Engineer: The target is an NTF2-related export protein from Mesangiospermae: MAETNKGRSEEEVARAFVNHYYHLFDNDRFSLFTLYSSTSLLTFEGQKIYGVEDIFNKLKQLPFDQCRHLISTVDSQPSSMAGGCGGILVFVSGSIQLHGEDHPLRFSQTFHLVPLPQGSFFVQNEMFRLNYG

The starting nanobody, numbered sequentially along its chain: EVQLVESGGGVVQPGGSLRLSCAASGFTISNYALYWYRQAAGIERELIASILSPRQIDYVDSVKGRFTISRDNSENTMYLQMNSLRAEDTGLYYCAALRLLSFFNDRRYWGQGTLVTVSS

Predicted structure:
Amino acid sequence: MAETNKGRSEEEVARAFVNHYYHLFDNDRFSLFTLYSSTSLLTFEGQKIYGVEDIFNKLKQLPFDQCRHLISTVDSQPSSMAGGCGGILVFVSGSIQLHGEDHPLRFSQTFHLVPLPQGSFFVQNEMFRLNYG
Amino acid sequence: EVQLVESGGGVVQPGGSLRLSCAASGFTISNYALYWYRQAAGIERELIASILSPRQIDYVDSVKGRFTISRDNSENTMYLQMNSLRAEDTGLYYCAALRLLSFFNDRRYWGQGTLVTVSS
Repeated sequence: MAETNKGRSEEEVARAFVNHYYHLFDNDRFSLFTLYSSTSLLTFEGQKIYGVEDIFNKLKQLPFDQCRHLISTVDSQPSSMAGGCGGILVFVSGSIQLHGEDHPLRFSQTFHLVPLPQGSFFVQNEMFRLNYG
Repeated sequence: EVQLVESGGGVVQPGGSLRLSCAASGFTISNYALYWYRQAAGIERELIASILSPRQIDYVDSVKGRFTISRDNSENTMYLQMNSLRAEDTGLYYCAALRLLSFFNDRRYWGQGTLVTVSS
């Protein structure tokens, strides 16, 4: 568990992360850059994108301008890491309301949050999928 | 103590140029995403430019082609070169820094602002 999260469960960290992530995505997308490292991997609708530079380019170019994420489900669990660190797996489902569209897009998204020595987390792995039907 | 100090603001005529500086102390800017914001009277502060890495430099449309953000890590300073200034560019200009690879402790540091007035 990161130093700044002393006394928080993995569930509390996951909920704070989800609130933070989607707030940034919807309102301050350029700040998402700070959540990823050179070793991060995003799978977006099956496309694998490696490293913070390419991940950020993908995210800022998505046609989700003026979107609002509506979160339905947040699940989390601790993960095992080399060195015994407290990684956190997060699963999210919900919908995305786009400006000017009547029908929201449904999605599922996963994150693997990995603690950092300076007392925070970064996104090591992420998968995003639009849900049909 | 962490501090960001803007300088270089002033009064210029339309079409003129200014170069703003943002000097950091108490931390090294190489570990931070850096931003310029501006605030006109009666309006919320708006992001106008960002330099997140050497390859991630972005601008809002209203300043594209006229403003250039840059950083000099050896001087621990960020810059904003503003050319072809317009009356609507008048406002307080703030620099901000946000630590890379941070979630819980990602407090954004702010400068005090430097005033730019574009008037004939």

Analyst: All structures and binding effects discussed here are computed rather than measured.

Engineer: The binder's Phe104, in CDR3, rests against target Asn5, Arg8, Val13 and Ala16. What's the verdict on p.Phe104Asn?

Analyst: Unfavourable, with much weaker predicted binding. The variant has no reliable placement on the target. A polar amide is probably a poor substitute for a nonpolar side chain here.

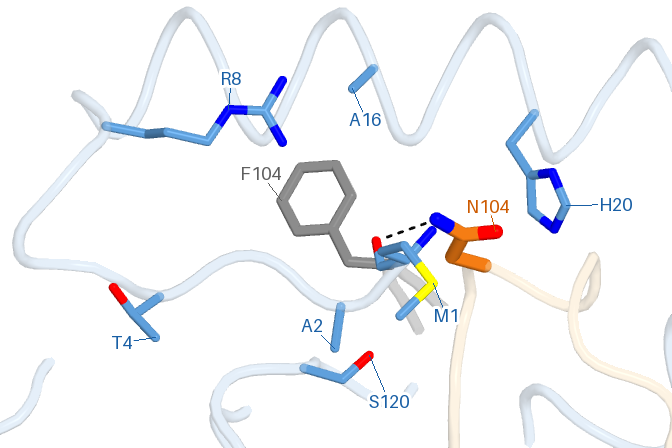
Binder p.Phe104Asn, with the old side chain gray, the new one orange, and target residues including Arg8 and Ala16 blue. These views use one predicted model apiece and draw its polar contacts as dashes; the text goes by what most predictions agree on, which may be fewer bonds.

Engineer: Asp106 in CDR3 hydrogen-bonds to target His20. Is p.Asp106Ile likely to gain or lose affinity?

Analyst: Likely to lose a great deal. Again, no trustworthy complex emerges. Isoleucine's side chain cannot hydrogen-bond, and its branched hydrocarbon may fit this polar spot badly.

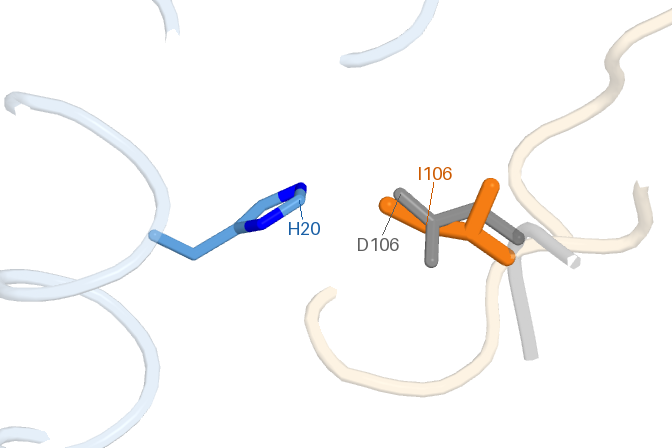
Binder p.Asp106Ile, overlaid on the earlier design's pose, beside target His20.

Engineer: How would binding shift if that same aspartate facing target His20 underwent p.Asp106Asn?

Analyst: It would probably strengthen, so this becomes the incumbent. Asn106 only grazes target His20 and Thr34. Elsewhere, binder Arg55 gains a salt bridge to target Glu53, while binder Gln56 loses its hydrogen bond to target Lys60 and binder Asp58 leaves target Phe30. Shedding the charge while staying polar may help, though these mixed contacts don't settle it.

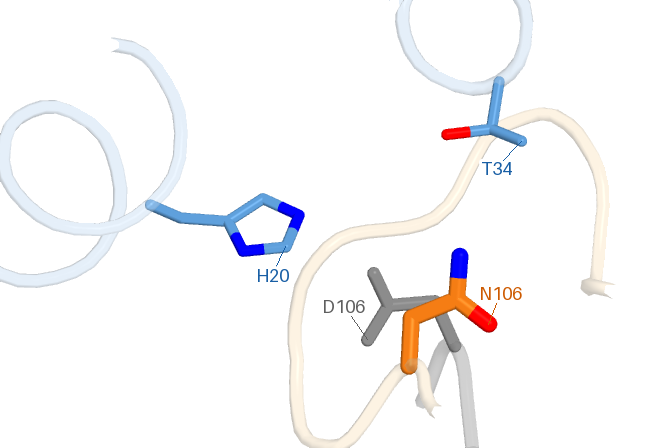
Binder p.Asp106Asn with target His20 and Thr34.

Engineer: CDR3's Phe103 nestles among target Val13, Ala16, Phe17, His20 and Phe121, with its backbone hydrogen-bonded to Ser120. Classify p.Phe103Thr: enhancing, neutral or detrimental?

Analyst: Detrimental, as modelled. Threonine still touches target Phe17 and Phe121, and hydrogen-bonds to His20, Ser120 and Phe121, largely through its backbone. It no longer reaches target Val13 or Ala16. The added bonds apparently cannot replace the ring's hydrophobic coverage.

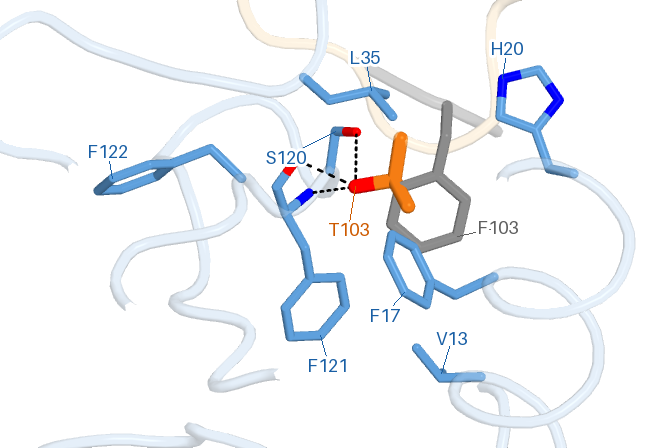
Binder p.Phe103Thr among target Val13, Phe17, His20 and Phe121.

Engineer: Leu101 in CDR3 pairs backbone to backbone with target Thr34 and lies against Ser37 and Phe122. Your verdict on p.Leu101Tyr?

Analyst: Unfavourable, with far weaker binding expected. Tyrosine keeps that pairing and reaches target Leu35, Tyr36, Leu116 and Ser120. However, binder Leu100 comes off target Phe33, and binder Ser102 and Phe103 lose backbone hydrogen bonds. The larger ring seems to make its contacts at the expense of the surrounding loop.

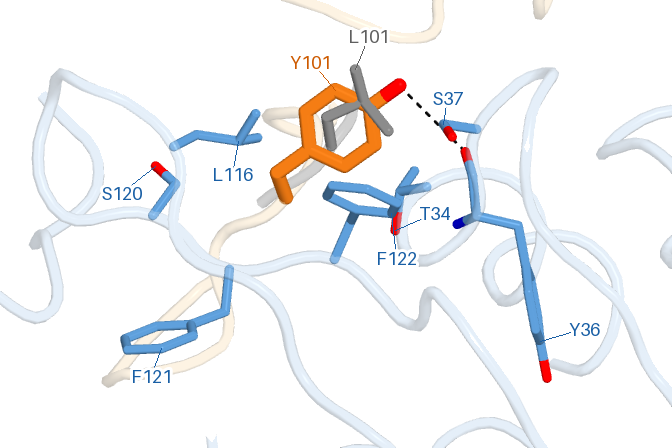
Binder p.Leu101Tyr near target Thr34, Tyr36, Leu116 and Phe122.

Engineer: Back to binder Phe103 and its cluster around target Phe17, His20 and Phe121. Would p.Phe103Ile gain or lose affinity?

Analyst: It would likely lose affinity. Isoleucine contacts target Phe17, Leu35 and Phe121 but gives up Val13, Ala16, His20 and the Ser120 bond. Binder Arg55's salt bridge also goes. With threonine falling short too, I infer that the site favours a broad aromatic ring, beyond simple hydrophobicity.

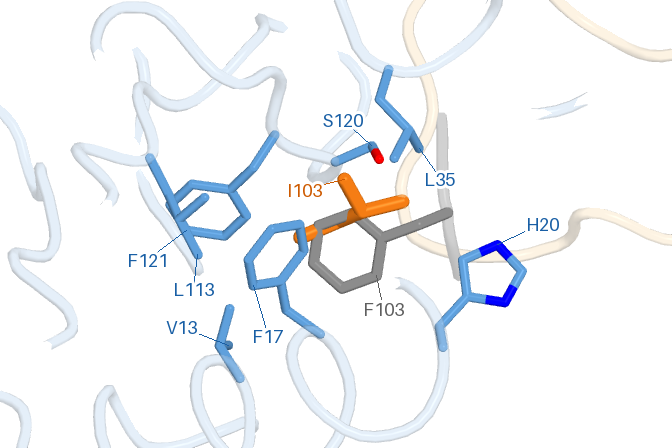
Binder p.Phe103Ile among target Phe17, His20, Leu35 and Phe121.

Engineer: Arg99 in CDR3 only brushes target Thr34. How would binding shift with p.Arg99Tyr?

Analyst: It would likely weaken sharply, with no dependable bound arrangement. So faint a contact doesn't explain the loss. Arginine might support the loop's shape or contribute a useful charge.

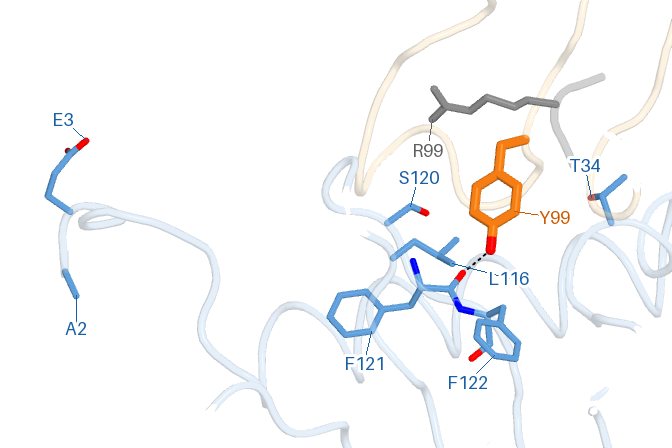
Binder p.Arg99Tyr with target residues including Ala2, Glu3 and Thr34.

Engineer: CDR3's Arg108 forms a salt bridge with target Asp28 and a hydrogen bond with Ser31. How do you classify p.Arg108Lys?

Analyst: Strongly enhancing in the prediction, and it joins p.Asp106Asn in the incumbent. Lysine keeps both interactions. Binder Tyr35 gains a hydrogen bond to the backbone of target Phe30, and binder Asp58 touches that phenylalanine again. The smaller charged group may let the neighbouring surface seat better.

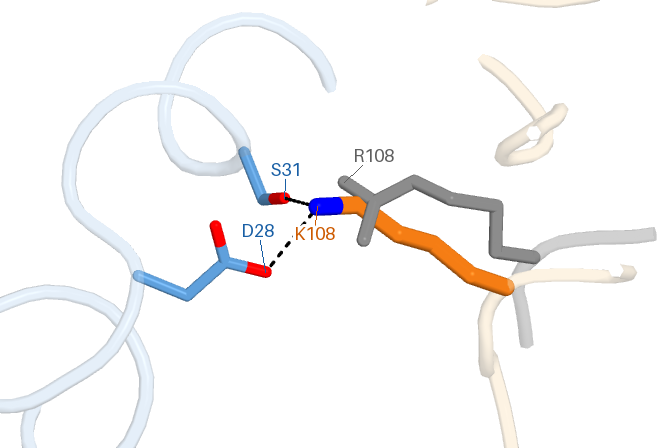
Binder p.Arg108Lys facing target Asp28 and Ser31.

Engineer: Binder Phe104 now leans on target Arg8 and Ala16. What's the verdict on p.Phe104His?

Analyst: Unfavourable: computed binding is much weaker. Histidine touches and hydrogen-bonds to target Arg8, but the binder shifts and its Leu101 loses target Phe122. Together with the asparagine result, this suggests that polarity is unwelcome here, even in an aromatic ring.

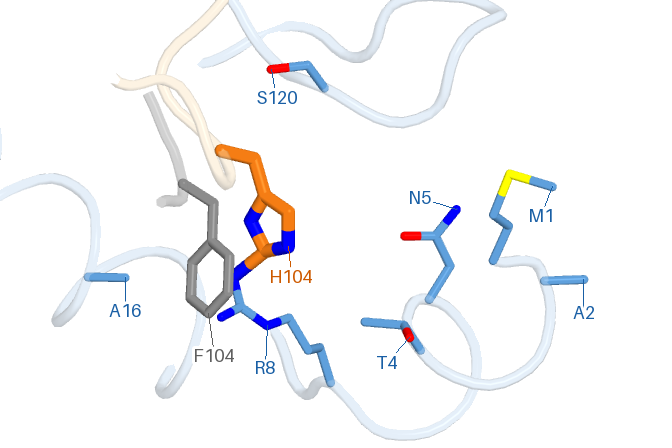
Binder p.Phe104His near target Asn5, Arg8 and Ala16.

Engineer: In CDR2, Asp58 touches target Phe30 and forms a salt bridge with Lys60. Is p.Asp58Thr likely to gain or lose affinity?

Analyst: Likely to lose heavily. Threonine retains the Phe30 contact but has no charge to pair with target Lys60. Binder Tyr35 also switches its hydrogen bond from target Phe30 to Ser31. The missing salt bridge is the probable cost, despite some contacts gained elsewhere.

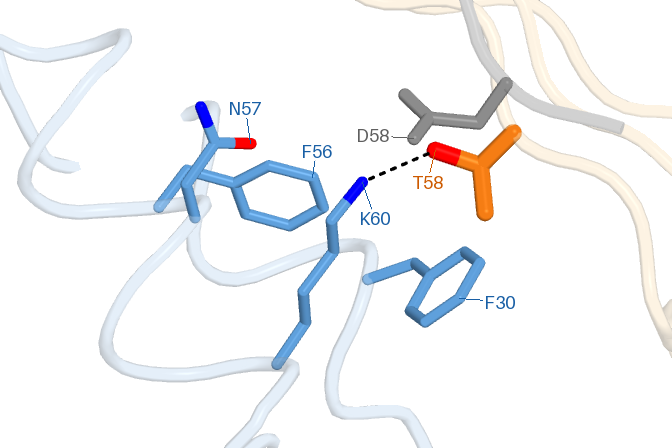
Binder p.Asp58Thr with target Phe30, Phe56, Asn57 and Lys60.

Engineer: Binder Lys108 holds target Asp28 and Ser31. How would binding respond to p.Lys108Leu?

Analyst: It would probably weaken greatly, and the binder finds no convincing position. Leucine can supply neither the salt bridge nor the side-chain hydrogen bond. Arginine and lysine make both, so positive charge appears important here.

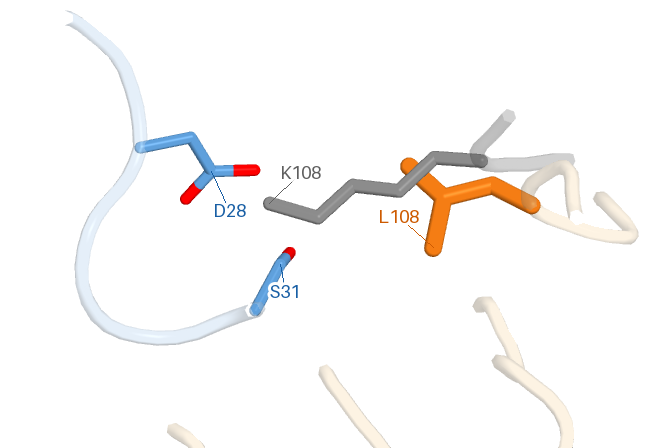
Binder p.Lys108Leu facing target Asp28 and Ser31.

Engineer: Ser102 in CDR3 shares a backbone hydrogen bond with target Thr34. Is p.Ser102Gln enhancing, neutral or detrimental?

Analyst: Predicted to be neutral, so the incumbent keeps serine. Glutamine preserves the bond and adds contact with target Ser120. An interaction made through the backbone plausibly leaves some freedom in the side chain.

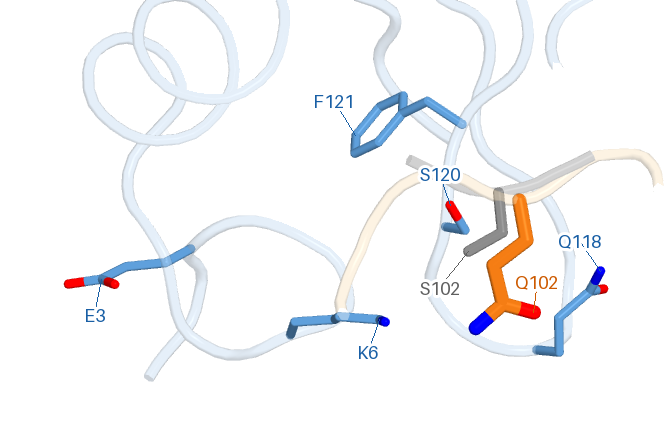
Binder p.Ser102Gln near target Gln118, Ser120 and Phe121.

Engineer: CDR2's Leu52 sits against target Phe33 and Phe56. What's the verdict on p.Leu52Pro?

Analyst: Neutral. Modelled binding is about unchanged, and leucine stays. Proline keeps target Phe33 but loses Phe56, and binder Ser53 drops its hydrogen bond to target Glu53. Binder Phe104 picks up target Asn5. Either the lost contacts matter little, or the gain offsets them.

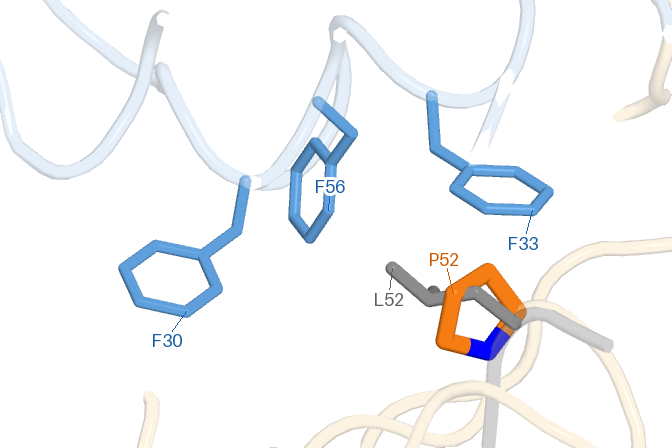
Binder p.Leu52Pro beside target Phe30, Phe33 and Phe56.

Engineer: Asn105 in CDR3 has no lasting contact with the target. Would p.Asn105Gln gain or lose affinity?

Analyst: Likely neither; affinity probably holds, and the incumbent stands. Glutamine finds no stable partner either, so lengthening this amide presumably alters little at the interface.

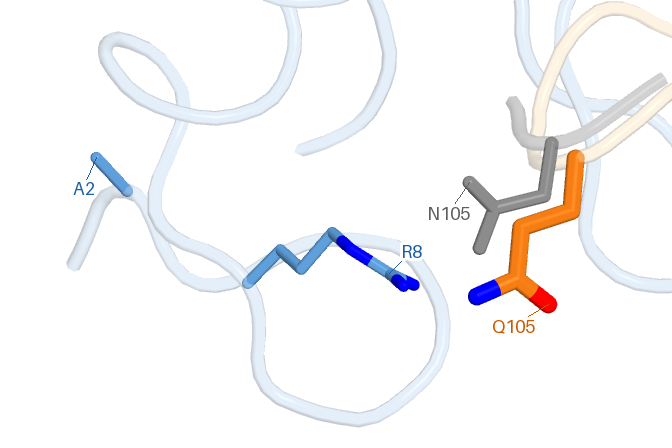
Binder p.Asn105Gln with target Ala2 and Arg8.

Engineer: Binder Phe104 still rests on target Arg8 and Ala16. How would binding shift with p.Phe104Pro?

Analyst: It would probably strengthen, making this the new incumbent. Proline itself only skims target Arg8, Gly119 and Ser120. But binder Leu101 gains contact with target Leu116 and a backbone hydrogen bond to Ser120, while binder Phe103 pairs backbones with target Phe121. Binder Ser102 loses its bond to target Thr34. Proline is nonpolar, unlike asparagine and histidine, and its restricted backbone may hold its neighbours in a better shape.

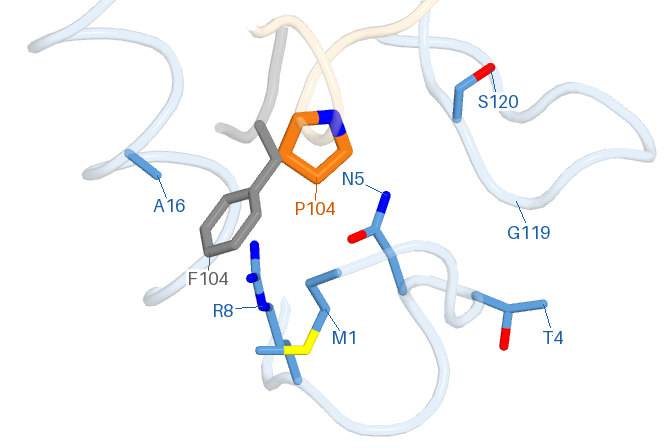
Binder p.Phe104Pro near target Arg8, Gly119 and Ser120.

Engineer: In this incumbent, binder Asn106 touches and hydrogen-bonds to target His20. How do you classify p.Asn106Ser?

Analyst: Neutral in the computed comparison, so asparagine remains. Serine makes only glancing contact with target His20, which suggests that the hydrogen bond is dispensable. Given the aspartate and isoleucine results, being small, polar and uncharged seems to matter more.

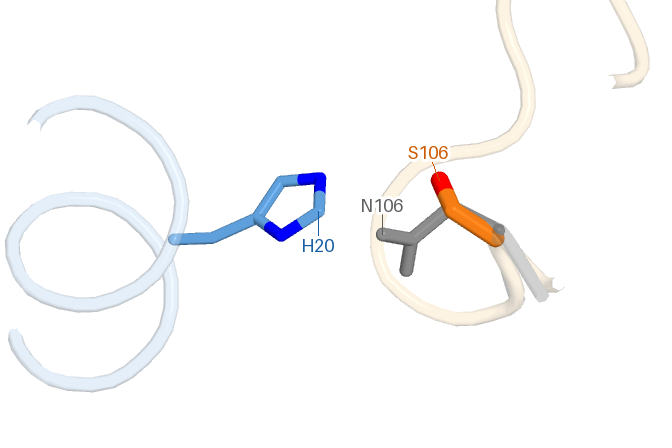
Binder p.Asn106Ser beside target His20.

Engineer: Which design comes out best overall?

Analyst: The one carrying p.Phe104Pro + p.Asp106Asn + p.Arg108Lys. It is predicted to bind far better than the starting nanobody, and its interface is modelled with confidence.

Its sequence: EVQLVESGGGVVQPGGSLRLSCAASGFTISNYALYWYRQAAGIERELIASILSPRQIDYVDSVKGRFTISRDNSENTMYLQMNSLRAEDTGLYYCAALRLLSFPNNRKYWGQGTLVTVSS

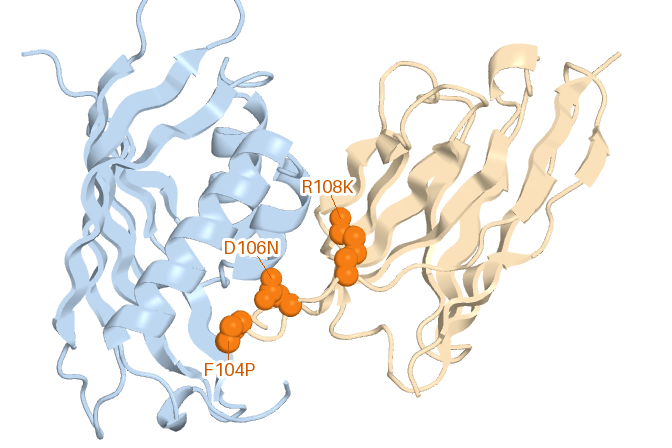
The whole final complex, with the target pale blue, the binder pale orange, and side chains that differ from the start as orange spheres.

Engineer: What does this target want from a binder?

Analyst: The predictions favour a hydrophobic CDR3 stretch anchored by backbone hydrogen bonds. Binder Leu98 and Leu100 cover target Thr34, binder Leu101 fits against target Leu116 and Phe122, and binder Phe103 lays its ring on target Ala16, Phe17 and His20. Proline does best of the residues tried at binder position 104, probably by shaping that stretch, and 106 suits a small, neutral, polar side chain.

They also favour complementary charges: a positive residue at binder position 108, preferably lysine, for target Asp28, and aspartate at binder position 58 for target Lys60. CDR2 additionally covers target Phe30, Phe33 and Phe56. Binder positions 52, 102 and 105 each tolerate the one substitution tried.

Within the binder, the predictions argue against tyrosine at 101, smaller nonaromatic residues at 103, polar residues at 104, aliphatic residues at 106 or 108, and losing the charge at 58. They also favour keeping Arg99 over tyrosine, even though it scarcely meets the target.